Biochemist: The target is the phosphatase NudJ, and the binder is a small helical protein.
Target sequence: MIWKPHTTVAAIVEQDGRFLLVEEETTDGIRLNQPAGHVENGESLLEAVIRETREETAYRFKPQSLLGIYHWRHPLKDITYLRFAFIGLADDHQPDQSLDDGIIRAVWMTPEEIRASQARHRSPQVLACVEHYLAGQHFPLHVITHL
Starting binder sequence: NEEREELIESLFEEAMKALGFSDFMIAWYFAQLKEKAAKKYGEGTEEFYRELLREVLKFIKEVKKR

In silico complex, binder last:
Amino acid sequence: MIWKPHTTVAAIVEQDGRFLLVEEETTDGIRLNQPAGHVENGESLLEAVIRETREETAYRFKPQSLLGIYHWRHPLKDITYLRFAFIGLADDHQPDQSLDDGIIRAVWMTPEEIRASQARHRSPQVLACVEHYLAGQHFPLHVITHL
Amino acid sequence: NEEREELIESLFEEAMKALGFSDFMIAWYFAQLKEKAAKKYGEGTEEFYRELLREVLKFIKEVKKR
Repeated sequence: MIWKPHTTVAAIVEQDGRFLLVEEETTDGIRLNQPAGHVENGESLLEAVIRETREETAYRFKPQSLLGIYHWRHPLKDITYLRFAFIGLADDHQPDQSLDDGIIRAVWMTPEEIRASQARHRSPQVLACVEHYLAGQHFPLHVITHL
Repeated sequence: NEEREELIESLFEEAMKALGFSDFMIAWYFAQLKEKAAKKYGEGTEEFYRELLREVLKFIKEVKKR
């Protein structure tokens, strides 16, 4: 009943010129996103992004810095997303692990492939995060104080 | 044709910039409207360009109401 923004986290992982994304089934078809999701009750932002990355890609995510904070207000719906995007490393892949409901697969994509697939992006945040990363944007994790 | 699509895109960009939308949002929304029109009439047809213009104008109108 009370309006609140959706607080989400996302993992930005670049390896050998490719970015970690997920393909997800949606009512609008298959969509591309970073590994991402809502912060759950009782979680820190870091705990949430580590959990979401494991659930959606079967990788261990090791956050290193904050890429940025993305405020996206839907132009036609009363929905706002506040995404905390973290840069980090992904390792310890568990290829036999079942992925979260609705996730088809984790994929590694070049910036060119990501730009060419914009119609399939889940939101404008997908490309914005990639382009800001490529421009060198980052902030130290300590700008976030977990109380 | 490609020229007509560019004119429709320019119209959308001008209108959305005037409403305060960022380049990332404008590009993403145009891509969504284009895909919607392409599913209905097939990209590159006369019907596609008419539908794309209709969707663009409809979207701008709805955003302005908000």
When we speak of binding here, we mean a computer's prediction, and the structures are computed as well; nothing has been measured. The first mutant joins A27T + R66T. In the binder, A27 on helix 2 only grazes target Q118. R66, in the end loop, lies near the like-charged R73, packs on P75, L76 and K77, and hydrogen-bonds to the backbone of H74, P75 and K77. Which direction does binding move?

Structural biologist: Nowhere, by the prediction; it stays about flat, and the working design is unchanged. T27 keeps the light touch on Q118, while T66 keeps only a hydrogen bond to the P75 backbone. Perhaps losing the arginine's contacts is offset by removing a positive charge from beside R73.

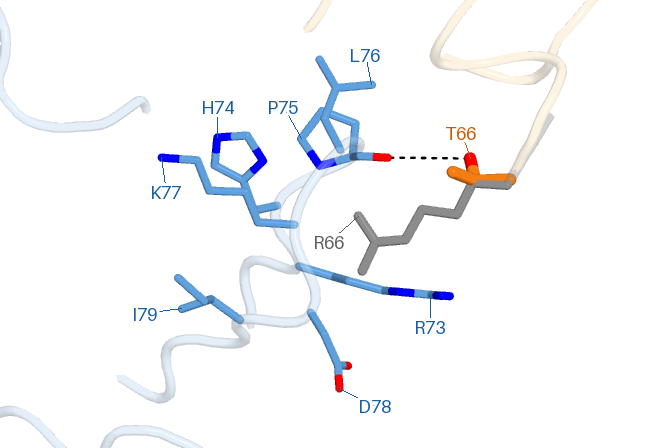
The binder's R66T change near target residues R73, H74, P75, L76 and K77, with the old side chain gray, the new one orange and the target blue. Throughout, dashed lines are the polar contacts of just the one model drawn; some don't hold up in repeat predictions, and the text doesn't count them.

Biochemist: Next is F24L + E35R, both on helix 2. F24 packs on the target's L127, A128, E131 and H132; E35 has only a slight contact with A119. How would you characterise the impact on the bound state?

Structural biologist: It is destabilised, according to the model, so neither change is kept. The binder settles into a different pose, with L24 against W72, H74 and P75 and R35 making no steady contact. Leucine is smaller than phenylalanine and lacks its aromatic ring, which may weaken the original anchor, but the shifted pose prevents a residue-by-residue account.

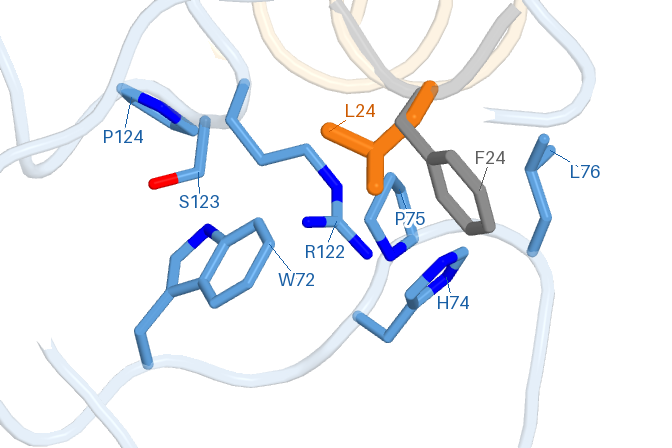
F24L, with the old binder laid onto the new pose, near target residues W72, H74, P75 and P124.

Biochemist: Then R54E + F59L, on helix 3. R54 has no steady target contact, and F59 packs on P75 and L76. What's the binding verdict?

Structural biologist: Favorable: stronger binding is predicted, and both changes go into the working design. L59 still packs on L76 but leaves P75, and E54 touches nothing on the target. Elsewhere, Y29 loses a hydrogen bond to W72, while Q32 gains one to the Q118 backbone. These mixed shifts don't explain the gain, and the two changes can't be separated.

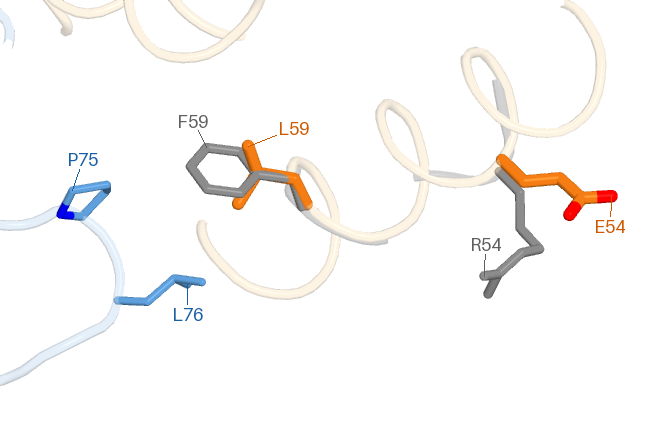
F59L and R54E, with target residues P75 and L76.

Biochemist: On that design, take F24Y + A31K + E62M. F24 still packs on L127, A128, E131 and H132. A31, also on helix 2, packs on Q118 and A119, and E62 on helix 3 lightly meets L76. Is this mutant favourable for binding the target?

Structural biologist: No, unfavourable, and by a wide margin in the prediction. The working design stands. The model can't place this mutant reliably, so its new contacts can't be read. One plausible strain is that tyrosine and lysine bring polarity and charge to places held by apolar side chains, though the three changes are not tested apart.

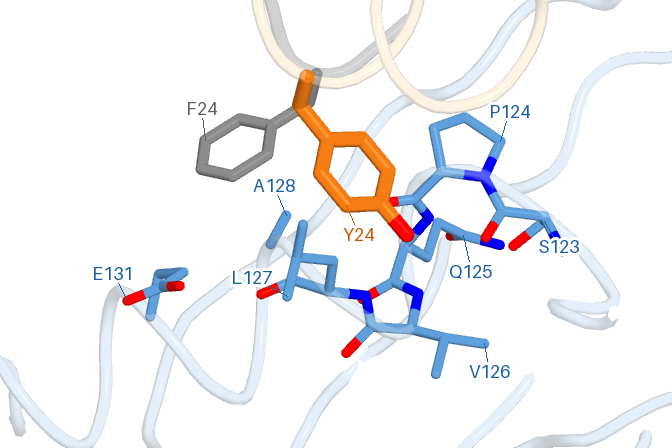
F24Y, laid onto the earlier design's pose, near target residues P124, L127, A128 and E131.

Biochemist: Now M25E + A31L, both on helix 2. M25 packs on W72, P75 and P124, and A31 on Q118 and A119. Which direction does binding move?

Structural biologist: Upward, the prediction says, and both changes are carried forward. E25 stays against W72 and P124 but leaves P75; L31 keeps both of its neighbours. Y29 regains its hydrogen bond to W72, Q32 now bonds to R31, and E35 forms a salt bridge with R31. Leucine's larger apolar surface may help at 31, but the gain belongs to the pair.

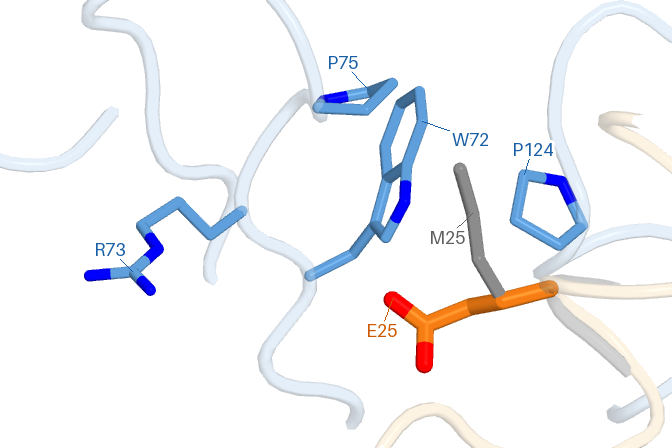
M25E, with target residues W72, R73, P75 and P124.

Biochemist: The next mutant is F24D + A27E + E62Q. F24 has its usual packing on L127, A128, E131 and H132, A27 grazes Q118, and E62 now packs on L76. How would you characterise the impact on the bound state?

Structural biologist: The bound state is strongly destabilised in the prediction, and the working design is kept. Again there is no dependable pose from which to read contacts. A likely problem is D24, which would put a negative charge where an apolar ring sat, near the target's own negative E131. The other two changes could contribute.

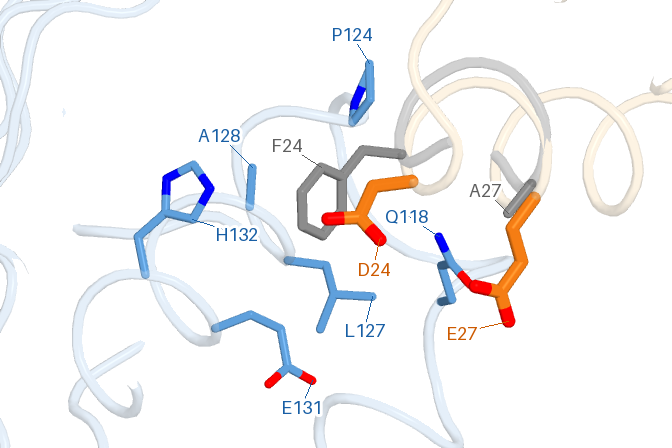
F24D and A27E, laid onto the earlier design's pose, near target residues Q118, L127, A128 and E131.

Biochemist: What about F24L + V63I + R66K? F24 packs as before, and V63 on helix 3 packs on P75. R66 sits by R73, packs on R73 and P75, and hydrogen-bonds to the backbone of H74 and P75. What's the binding verdict?

Structural biologist: Unfavorable: much weaker binding is predicted, so nothing is carried over. L24 holds L127 and A128 but loses E131 and H132. I63 still packs on P75, while K66 moves to L76, packing there and bonding to its backbone. The smaller, non-aromatic side chain at 24 probably covers less of the target, but K66 also changes its contacts.

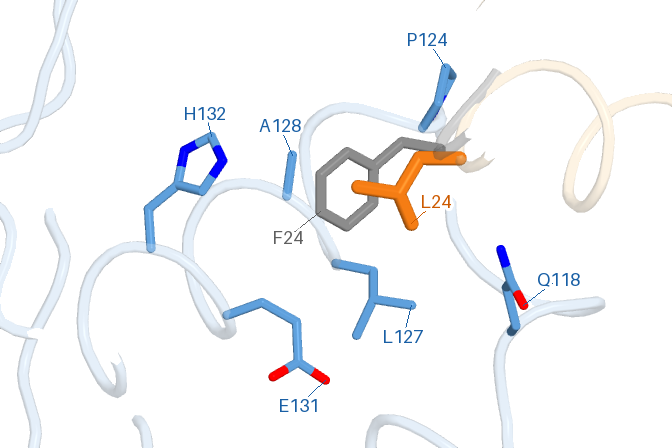
F24L, with target residues P124, L127, A128, E131 and H132.

Biochemist: Consider Y29L + L33A on helix 2. Y29 packs on W72 and P75 and hydrogen-bonds to W72; L33 has no steady contact with the target. Is this a favourable change for binding?

Structural biologist: No, it is predicted to be unfavourable, and the working design stays put. L29 packs only on P75. E25 picks up a hydrogen bond to W72, but Q32 loses its bond to R31. Leucine can't hydrogen-bond through its side chain, which fits the loss at W72, though L33A may matter too.

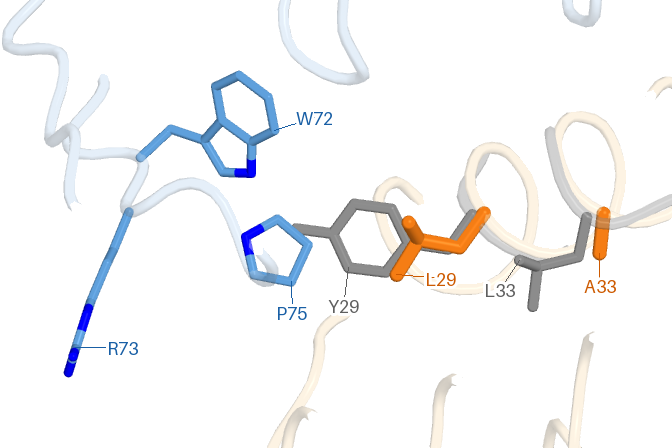
Y29L and L33A, with target residues W72, R73 and P75.

Biochemist: Try E25R + Y29Q. E25 packs on W72 and P124, and Y29 has the W72 and P75 contacts just described. Which direction does binding move?

Structural biologist: Sharply downward, as modelled, so the working design remains. R25 packs on P124 and hydrogen-bonds to the R73 backbone, but no longer packs on W72. Q29 keeps P75 and loses W72 altogether. Putting a positive charge near R73 and removing an aromatic ring from W72 may both cost binding; this pair can't say which costs more.

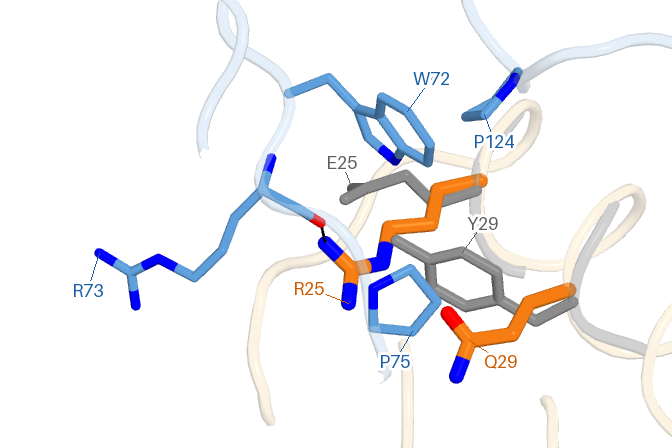
E25R and Y29Q, with target residues W72, R73, P75 and P124.

Biochemist: The next set is F24Y + Y29D + E62V. F24 packs on L127, A128, E131 and H132, Y29 on W72 and P75 with its hydrogen bond to W72, and E62 on L76. How would you characterise the impact on the bound state?

Structural biologist: Strongly destabilised, by the prediction, and none of the three is adopted. No trustworthy pose comes out, so the new contacts are unknown. D29 would replace a broad aromatic side chain with a small charged one beside W72 and P75, a plausible handicap, but not an isolated one.

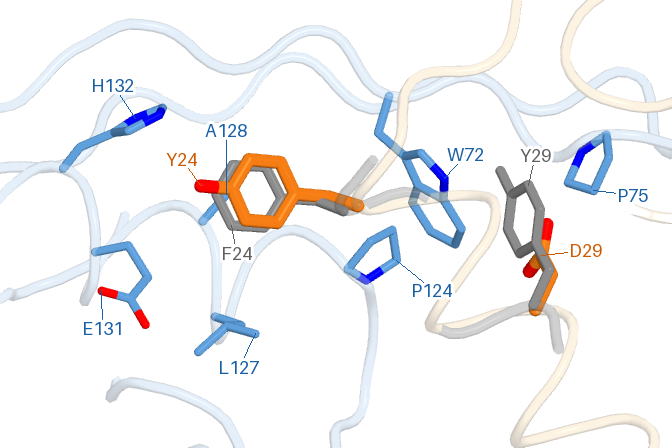
F24Y and Y29D, with target residues W72, P75, L127, A128 and E131.

Biochemist: How about L31F + V63A? L31 packs on Q118 and A119, V63 on P75. What's the binding verdict?

Structural biologist: Unfavorable: far weaker binding is predicted, and the working design is retained. F31 still packs on Q118 and A119, but A63 loses P75. E62 also leaves L76, and R66 stops packing on R73. Alanine's smaller side chain fits the loss at P75; whether the bulkier F31 also does harm is unresolved.

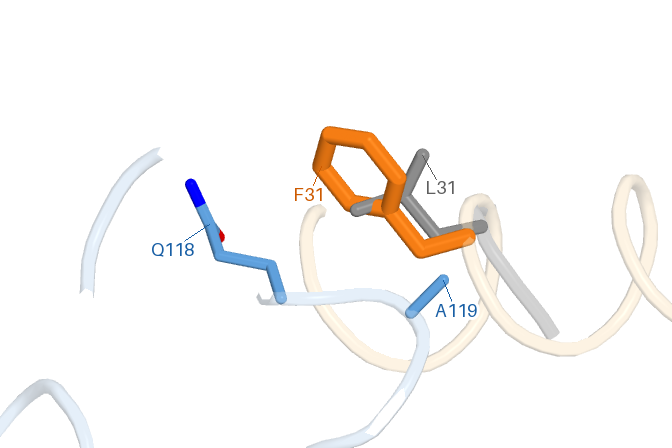
L31F, with target residues Q118 and A119.

Biochemist: Now F24D + Q32Y. F24 has the same four neighbours, while Q32 on helix 2 hydrogen-bonds to R31 and to the A119 backbone. Is this mutant favourable?

Structural biologist: No, unfavourable, with a large predicted loss; the working design is untouched. The model gives no pose firm enough to interpret. As in the earlier mutant with D24, a charge replaces an apolar ring close to E131, which probably suits this surface badly. Q32Y is a second possible cause.

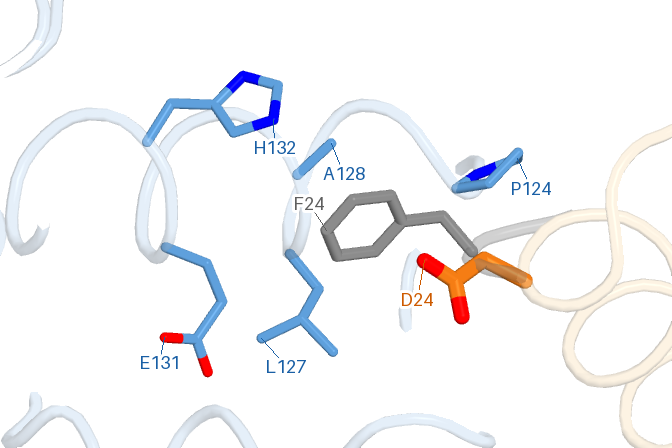
F24D, with target residues P124, L127, A128, E131 and H132.

Biochemist: Y29L returns, this time as Y29L + E62K. Y29 still packs on W72 and P75 and bonds to W72; E62 packs on L76. Which direction does binding move?

Structural biologist: Downward, in the prediction, so both changes are dropped. L29 again keeps P75 and loses W72, and Q32 again loses R31. K62 only brushes L76. The same loss at W72 with two different partners makes Y29L a reasonable suspect, though it is never tested alone.

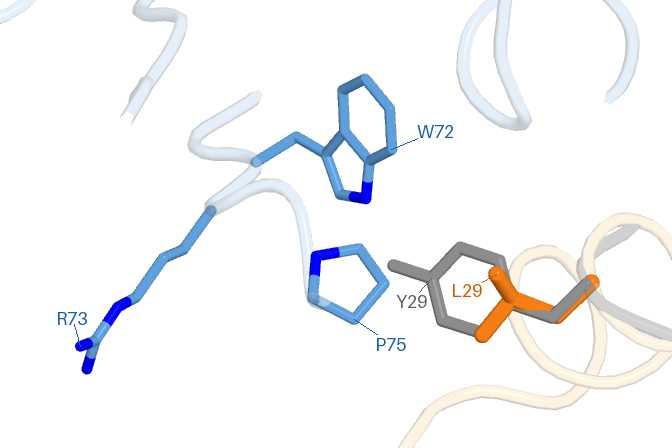
Y29L, with target residues W72, R73 and P75.

Biochemist: Next, A27N + W28Y on helix 2. A27 grazes Q118. W28 packs on W72, R122, S123 and P124 and hydrogen-bonds to the H121 backbone. How would you characterise the impact on the bound state?

Structural biologist: Essentially unaltered, as far as the prediction can tell, and the working design is not replaced. N27 keeps the light touch on Q118. Y28 loses W72 but packs on H121, S123 and P124 and bonds to the backbone of H121 and R122. Tyrosine is also aromatic and can hydrogen-bond, which may be why it substitutes well.

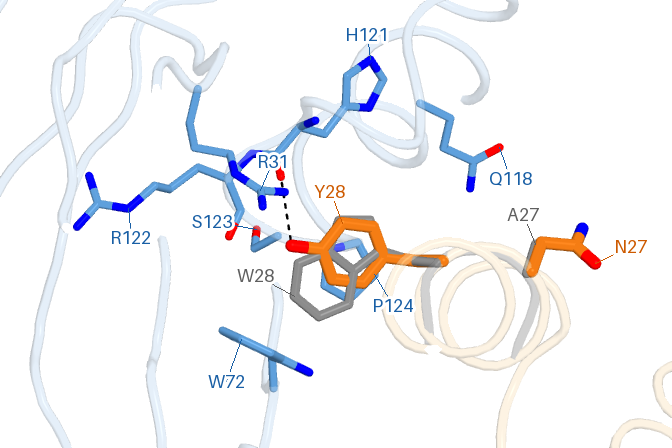
W28Y and A27N, with target residues W72, Q118, H121, R122, S123 and P124.

Biochemist: A27N comes back in A27N + L57N + R66W. A27 grazes Q118, and L57 on helix 3 has no steady contact. R66 packs on R73 and P75, beside R73's like charge, with bonds to the H74 and P75 backbone. What's the binding verdict?

Structural biologist: Favorable: stronger binding is predicted, and all three changes join the working design. W66 packs on R73, H74 and P75, giving up the backbone hydrogen bonds. N27 and N57 leave their local contacts as they were. Swapping a positive charge near R73 for a broad aromatic surface is a likely help, but the trio is credited together.

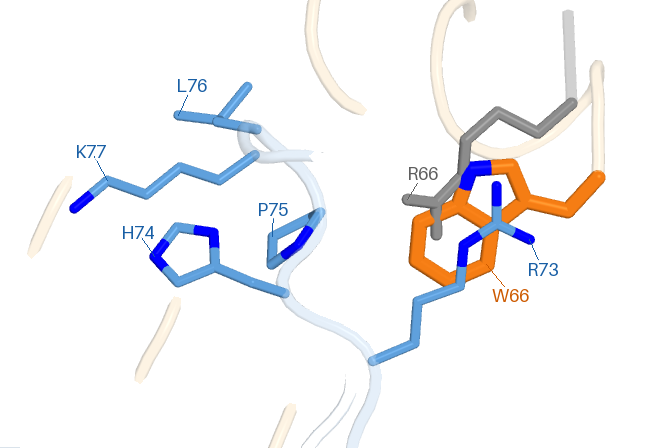
R66W, with target residues R73, H74, P75, L76 and K77.

Biochemist: On the updated design, take F24Y + E25K + L59F. F24 packs on L127, A128, E131 and H132, E25 on W72 and P124, and L59 on P75 and L76. Is this favourable for binding?

Structural biologist: No, strongly unfavourable in the prediction, and the working design holds. Y24 loses H132, F59 loses L76, and W66 loses H74, while K25 keeps both neighbours. Those losses look modest for so large a drop. Reversing the charge at 25 may add to it, but the contacts don't settle the matter.

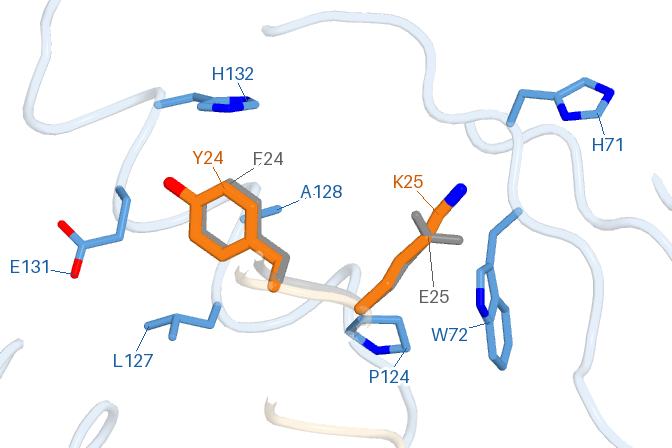
F24Y and E25K, with target residues W72, P124, L127, A128, E131 and H132.

Biochemist: Then N27F + L31F + K39Y, all on helix 2. N27 grazes Q118, L31 packs on Q118 and A119, and K39 lightly touches D28. Which direction does binding move?

Structural biologist: Far downward, by the prediction, and the working design is kept. The pose is too uncertain to give new contacts. Two large rings arriving near Q118 may crowd that stretch, but this is a guess from size alone, and K39Y also removes a positive charge near D28.

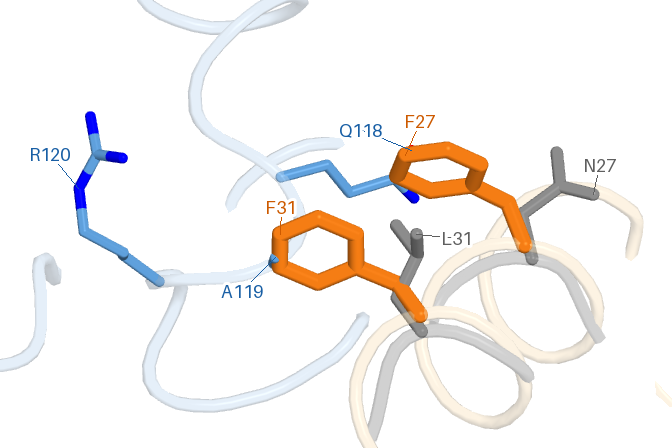
N27F and L31F, laid onto the earlier design's pose, near target residues Q118, A119 and R120.

Biochemist: What of S22T + Q32I? S22, in a loop, has no steady target contact; Q32 hydrogen-bonds to R31 and to the A119 backbone. How would you characterise the impact on the bound state?

Structural biologist: Destabilised, the model predicts, so the working design carries on. I32 only skims L76, and both of Q32's hydrogen bonds are gone. Isoleucine's side chain can't make them, a likely reason for the loss. T22 still touches nothing, although L59 also leaves L76 and W66 leaves H74.

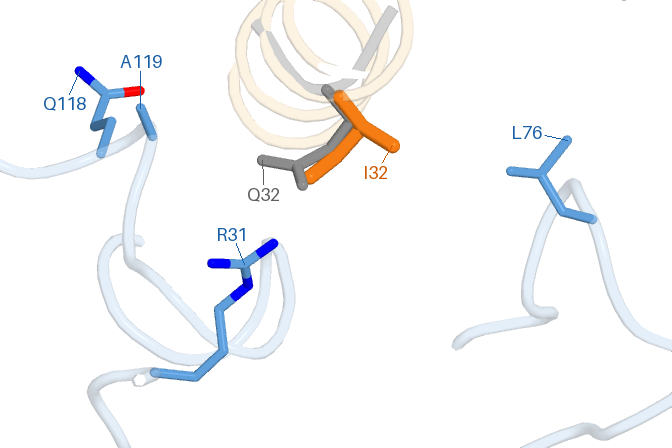
Q32I, with target residues R31, L76, Q118 and A119.

Biochemist: And L59R + E62S, on helix 3? L59 packs on P75 and L76, and E62 barely meets P75. What's the binding verdict?

Structural biologist: Unfavorable: weaker binding is predicted, and neither change is kept. R59 still packs on P75 but loses L76, and S62 has no steady contact. A charged side chain probably suits this apolar spot less well than leucine, with E62S as a possible minor contributor.

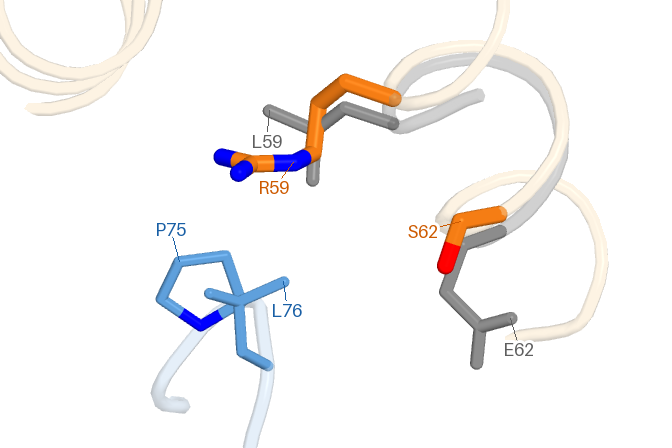
L59R and E62S, with target residues P75 and L76.

Biochemist: So which design is best overall?

Structural biologist: The working design as it now stands, with M25E, A27N, A31L, R54E, L57N, F59L and R66W. It is predicted to bind far better than the starting binder.
Best design sequence: NEEREELIESLFEEAMKALGFSDFEINWYFLQLKEKAAKKYGEGTEEFYRELLEEVNKLIKEVKKW

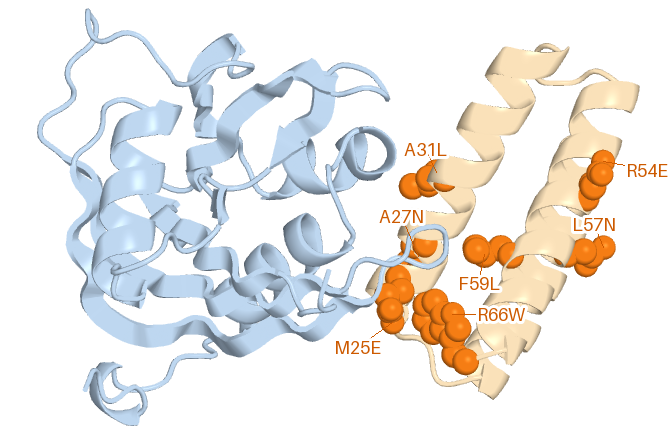
The whole complex, with the target pale blue, the binder pale orange, and the side chains that differ from the start shown as orange spheres.

Biochemist: What does this target want from a binder?

Structural biologist: The predictions favor an aromatic, apolar anchor at 24, where phenylalanine covers L127, A128, E131 and H132. Every mutant with leucine, tyrosine or aspartate there does worse, though always alongside other changes. At 29, tyrosine both packs on W72 and hydrogen-bonds to it; leucine, glutamine and aspartate all appear in weaker mutants. Position 28 is more forgiving: tryptophan and tyrosine come out about equal.

Between these anchors, polar groups matter. Q32 reaches R31 and the A119 backbone, and E35 pairs with R31. Glutamate suits 25, while lysine and arginine there accompany large losses. Leucine is the best choice seen at 31, against Q118 and A119, and at 59, against P75 and L76. At 66, tryptophan packs on R73, H74 and P75, and arrives with a gain. Position 27 accepts small residues, whereas glutamate and phenylalanine appear only in failing sets.

What to avoid, then, is charge at 24, loss of the ring at 29, an apolar side chain at 32, and positive charge at 25. Since nearly all these changes were made in company, they are leanings to test singly, not rules.